The binder covers a patch on a NifU family protein from a Streptosporangiales bacterium, where helices run alongside a cysteine-containing loop and hydrophobic side chains mix with polar and acidic ones.

Target sequence: MKPSQAELDDLLAPMREALRADGADVEVLDWDDQSLSVRLVLESVDCEECVLPRASLEQTMLTMLQPGYTGLQDVRLTDPRESGSRA

Starting design, a 93-residue minibinder: QQQQEEEEEFLAAAMNIMRYLFESGDIEALFEFIEEVLEEVFPEDKSEKARKSLARWIQLLLQAAAPNAKDDEIRRQAFAPAIDHLKAFLERR

All structures and effects here come from computation, with nothing measured experimentally. Each candidate carries substitutions in the baseline, the best design so far. Residues belong to the binder unless identified as the target's.

Problem: The starting design has no reliable placement on the target. What happens with K49→M and L61→F in helix 3, N68→T in the following loop, and Q77→H in helix 4?

Solution: The candidate ranks lower. Its placement is also uncertain, so contacts offer no explanation.

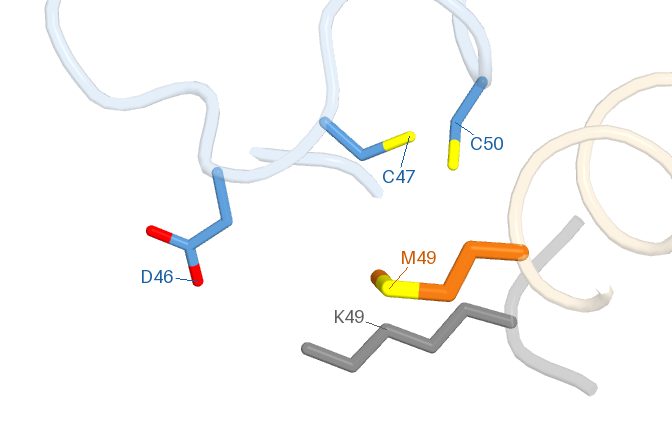
K49→M near target D46, C47 and C50, with the old side chain gray, the new one orange and target residues blue. Each close-up shows one of several predicted models, with close polar atoms joined by dashes; a bond that most other predictions lack is treated as absent in the text.

Problem: With no dependable contacts yet, what do A50→L in helix 3 and H85→V in helix 4 do?

Solution: By the model, binding becomes more likely, and both are kept. The binder now docks, with L50 against target C50 and V85 against target L52. Hydrophobic contact with that loop plausibly helps, though neither substitution is tested alone.

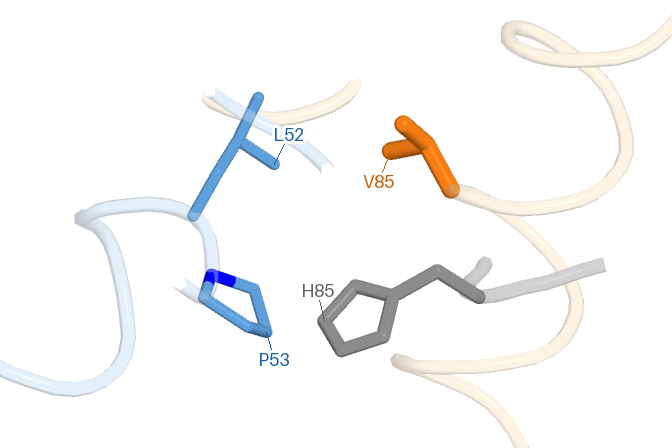
H85→V beside target L52 and P53.

Problem: In helix 3, S53 hydrogen-bonds to target D22 and the backbone of target C50, while R56 touches target A18 and forms a salt bridge with D22. How do S53→F and R56→L fare?

Solution: The candidate ranks far lower and loses its defined placement. Neither new side chain can hydrogen-bond to a carboxylate, so the pair probably leaves target D22 without partners.

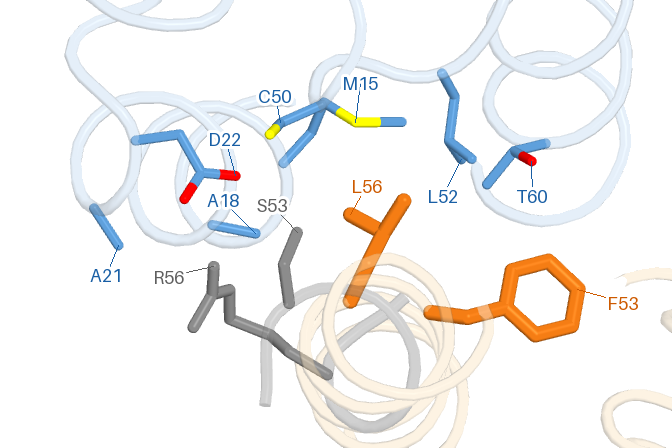
S53→F and R56→L around target A18, D22 and C50.

Problem: P81, in helix 4, rests against target Q59. What follows from P81→T?

Solution: This is expected to enhance affinity greatly, and it joins the baseline. T81 keeps that contact, reaches target T60 and hydrogen-bonds to target T63. Its hydroxyl seems well suited to this polar stretch, and removing a proline may also steady the helix.

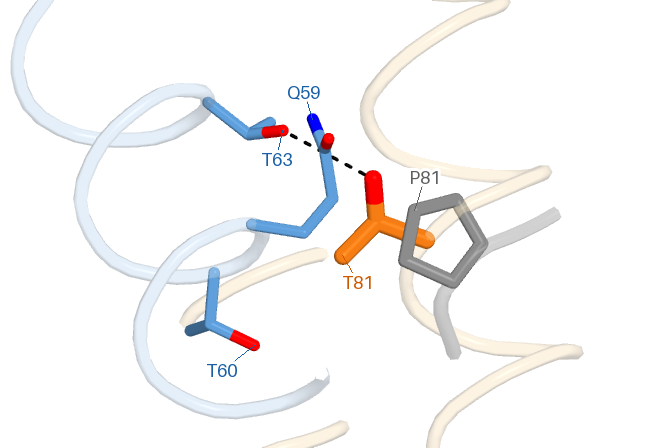
P81→T with target Q59, T60 and T63.

Problem: R92, late in helix 4, hydrogen-bonds to the backbone of target E49 and V51, touches target P53 and sits near the like charge of target R81. What does R92→L change?

Solution: The ranking hardly moves, and R92 stays. Leucine makes no lasting target contact. Relief from charge repulsion may offset the lost bonds, or those bonds may contribute little.

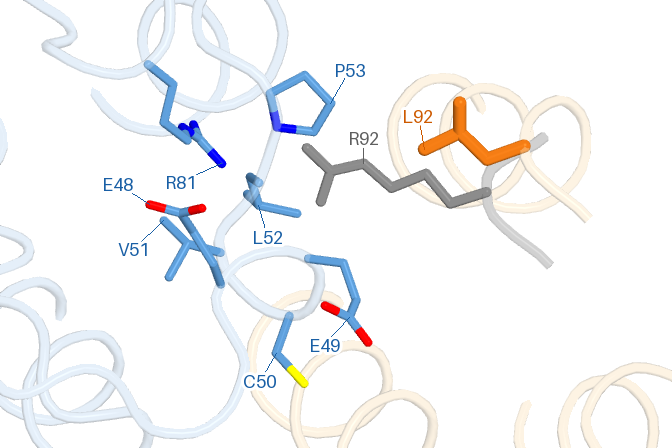
R92→L near target E49, V51, P53 and R81.

Problem: L61, in helix 3, lies against target T60, T63 and M64. What is the effect of L61→K?

Solution: Binding is much less likely, by the model. Lysine touches only target T60, and T81 loses its hydrogen bond to target T63. A charge probably sits poorly among these methyl groups and methionine.

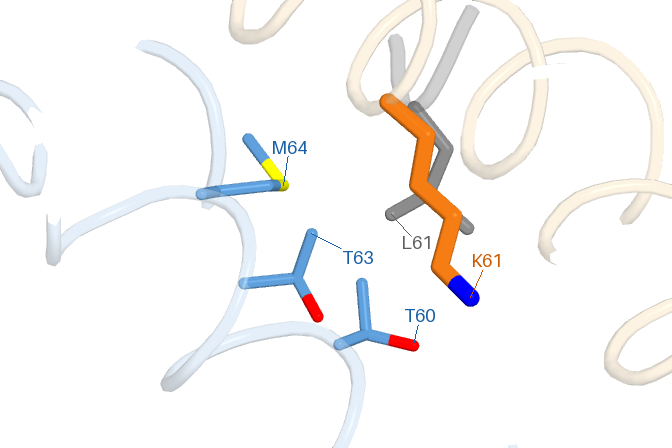
L61→K facing target T60, T63 and M64.

Problem: Neighboring L60 contacts target P14 and M64. How does L60→F compare?

Solution: It ranks lower, although the ring additionally reaches target M15 and A18, and W57 gains a hydrogen bond to target D22. The contacts do not explain the drop, but the ring may fit less comfortably than leucine.

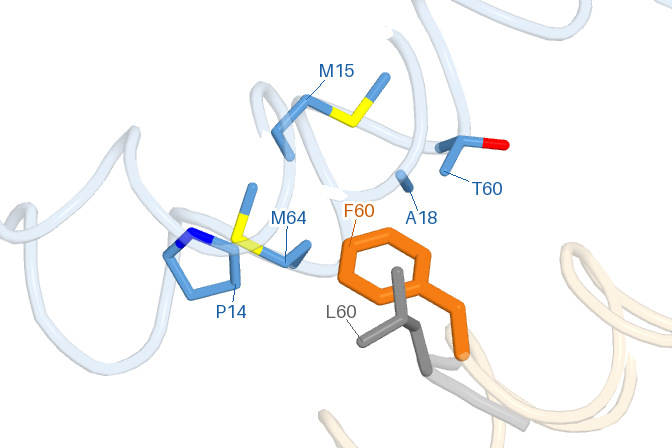
L60→F among target P14, M15, A18 and M64.

Problem: Along helix 4, Q77 and T81 hydrogen-bond to target T63, A88 touches target P53, and F89 meets target C50 and L52. What comes of Q77→L, T81→D, A88→G and F89→L?

Solution: Together they are expected to reduce affinity sharply. D81 still bonds to target T63 but leaves target T60, and the other three positions lose steady contact. The helix probably grips less well overall, with no single substitution identifiable as the cause.

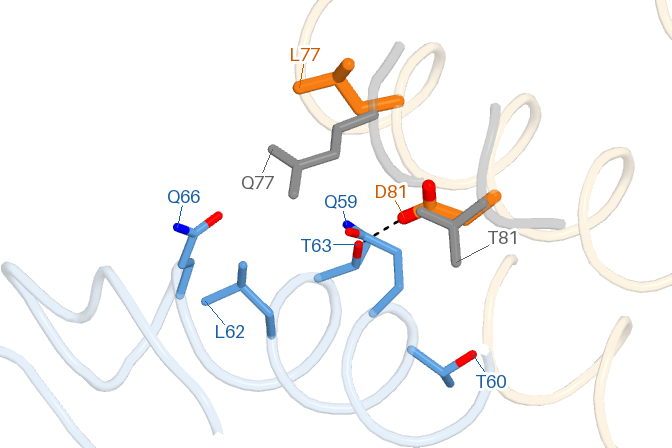
Q77→L and T81→D near target Q59, T60 and T63.

Problem: S53 and R56 engage target D22, L61 covers target T60, T63 and M64, and F89 touches target C50 and L52. What about S53→N, R56→Y, L61→H and F89→M?

Solution: The ranking falls steeply, and the model can no longer place the binder reliably. Disturbing the partners of target D22 is again a plausible cause, though the other substitutions may share responsibility.

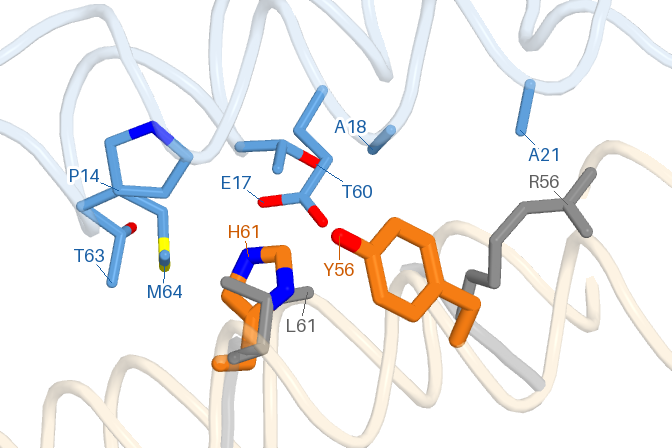
R56→Y and L61→H with target A18, A21, T60, T63 and M64.

Problem: The ring of F89 leans on target C50 and L52. What does F89→Q do alone?

Solution: The model makes binding much more likely, and the baseline takes the substitution. Q89 still touches target L52 and adds a hydrogen bond to the backbone of target E49. Although S53 loses its own backbone bond, an amide seems to suit this loop better than a ring.

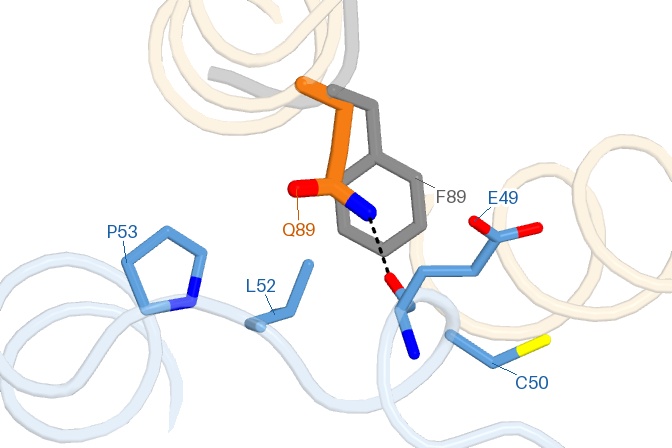
F89→Q beside target E49, C50 and L52.

Problem: L50 now only grazes target E49 and C50. What happens with L50→W?

Solution: A large reduction in affinity is expected. Tryptophan presses against both residues and hydrogen-bonds to the backbone of target E49, but Q89 loses its bond there, L61 leaves target M64 and T81 leaves target T60. The bulky ring appears to gain contact at the expense of the wider fit.

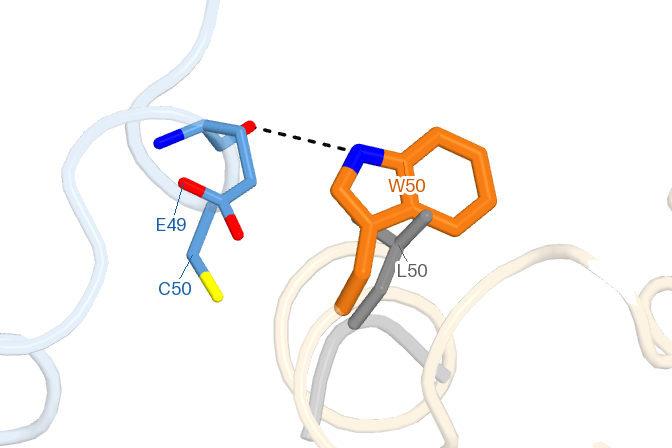
L50→W next to target E49 and C50.

Problem: A78, in helix 4, just brushes target T63. Does A78→S matter?

Solution: The candidate ranks about level, so alanine remains. Serine is equally peripheral, and its hydroxyl apparently finds no partner on the target.

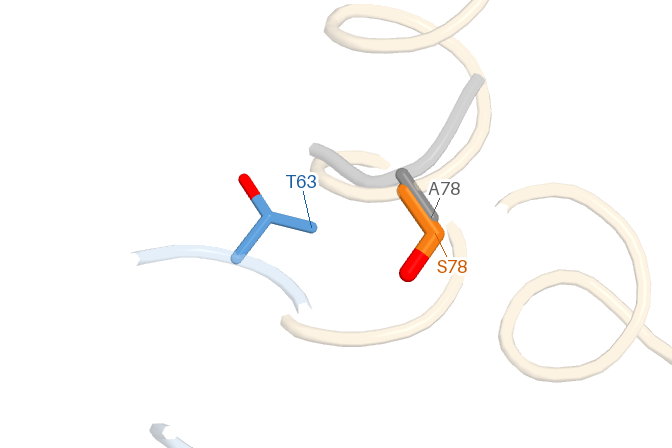
A78→S near target T63.

Problem: L61 still spans target T60, T63 and M64. How does L61→M fare?

Solution: By the model, it is less likely to bind. Methionine holds target T60 and M64 but misses T63. The loss is milder than with lysine, suggesting that hydrophobicity helps here and leucine's branched shape helps further.

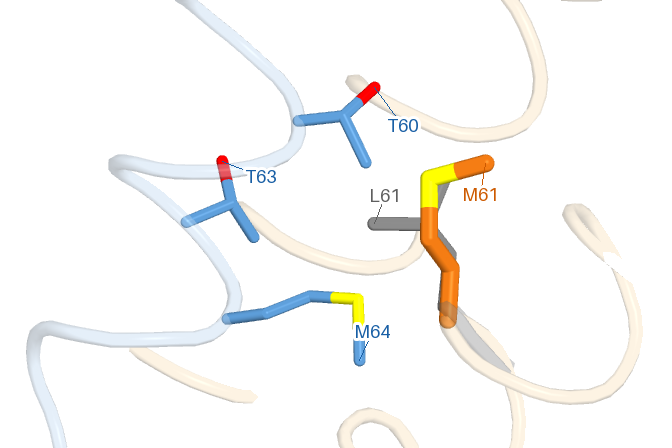
L61→M with target T60, T63 and M64.

Problem: A78 is at the fringe of target T63, and R92 bonds to the backbone of target E49 and V51. What results from A78→L with R92→E?

Solution: The pair ranks lower. L78 reaches target T63 and M64 while L61 loses T63, and E92 gives up the backbone bonds. Crowding could be responsible, as could an acid near target E48 and E49; the effects cannot be separated.

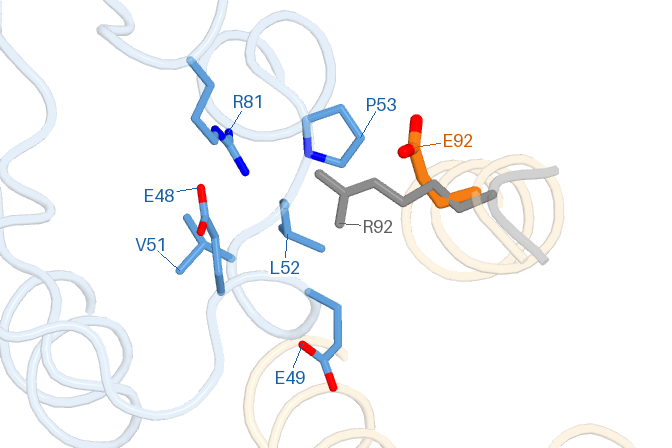
R92→E near target E48, E49, V51 and R81.

Problem: K49 skims target D46, C47 and C50, while I58 and P67 in helix 3 and D84 in helix 4 make no steady target contact. What do K49→R, I58→M, P67→S and D84→N bring?

Solution: The set is expected to enhance affinity, and all four carry forward. R49 settles against target C47, N84 lightly touches target S56 and Q59, and M58 and S67 stay off the target. A64 and N68 gain contact with target M64 and P67, respectively, so a subtle repositioning may contribute.

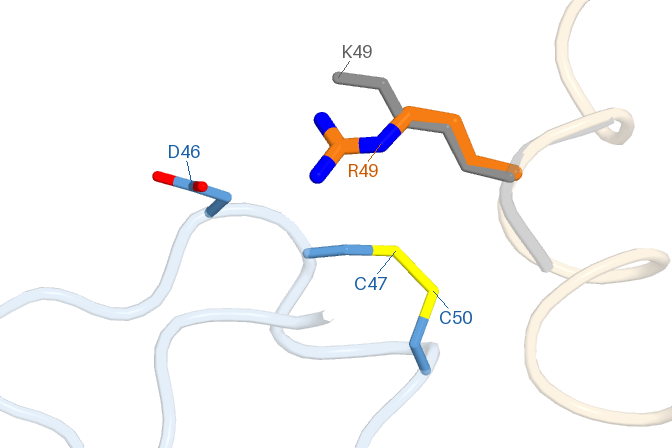
K49→R near target D46, C47 and C50.

Problem: R49 rests on target C47. What is the effect of R49→H?

Solution: Predicted binding is essentially unchanged, and arginine stays. Histidine only brushes target C47 and C50, suggesting that close contact here is dispensable.

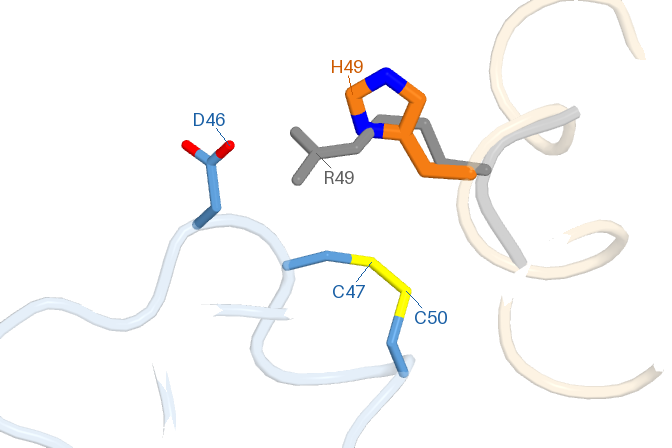
R49→H near target D46, C47 and C50.

Problem: N68, in the binder's loop, touches target P67, and N84 grazes target S56 and Q59. What about N68→Y with N84→D?

Solution: The ranking is much the same, and the baseline stands. Y68 keeps the proline contact, while D84 has no lasting partner. Both positions seem tolerant, unless opposing effects cancel.

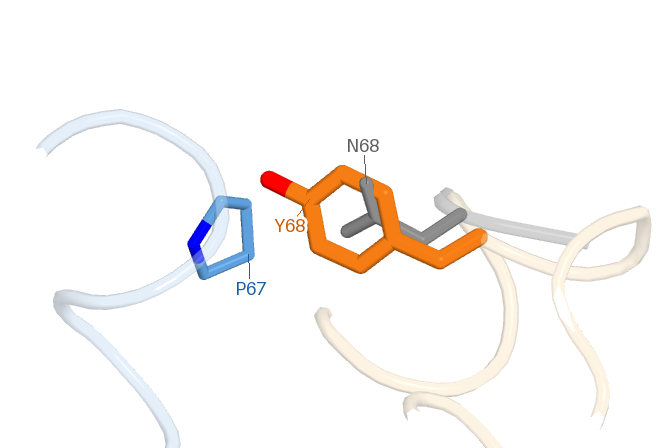
N68→Y beside target P67.

The best design carries K49→R, A50→L, I58→M, P67→S, P81→T, D84→N, H85→V and F89→Q. It ranks far above the start and has a confidently predicted interface.

Final sequence: QQQQEEEEEFLAAAMNIMRYLFESGDIEALFEFIEEVLEEVFPEDKSERLRKSLARWMQLLLQAAASNAKDDEIRRQAFATAINVLKAQLERR

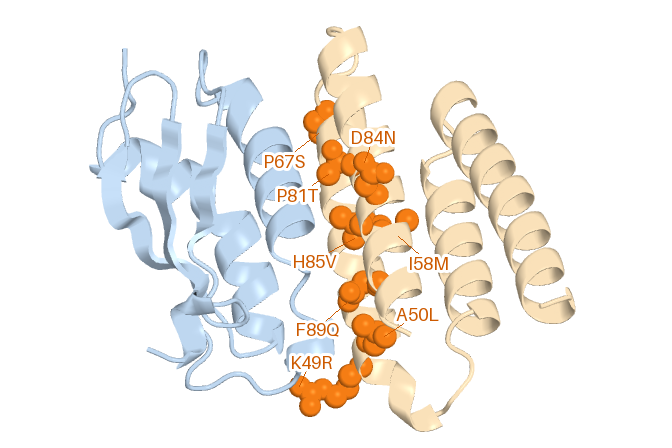
The final complex, with the target pale blue, the binder pale orange and side chains that differ from the start as orange spheres.

The predictions favor a binder that lays helices 3 and 4 across this patch. Helix 3 offers target D22 a small hydrogen-bond donor at 53 and a positive charge at 56, supported so far only by combined substitutions. W57, never varied, contacts a hydrophobic area including target M15, L19, L52 and L57, and leucines at 60 and 61 flank target M64.

In helix 4, the clearest predicted gains come from threonine at 81, bonding to target T63, and glutamine at 89, bonding to the backbone of target E49. Q77 adds polar contacts with target T63 and Q66, while V85 and A88 meet target L52 and P53. Positions 49, 68 and 84 appear more forgiving, as does 92 toward leucine.

The predictions disfavor lysine or methionine at 61, removing the partners of target D22, and large rings such as tryptophan at 50 or phenylalanine at 60, even when they touch more of the target.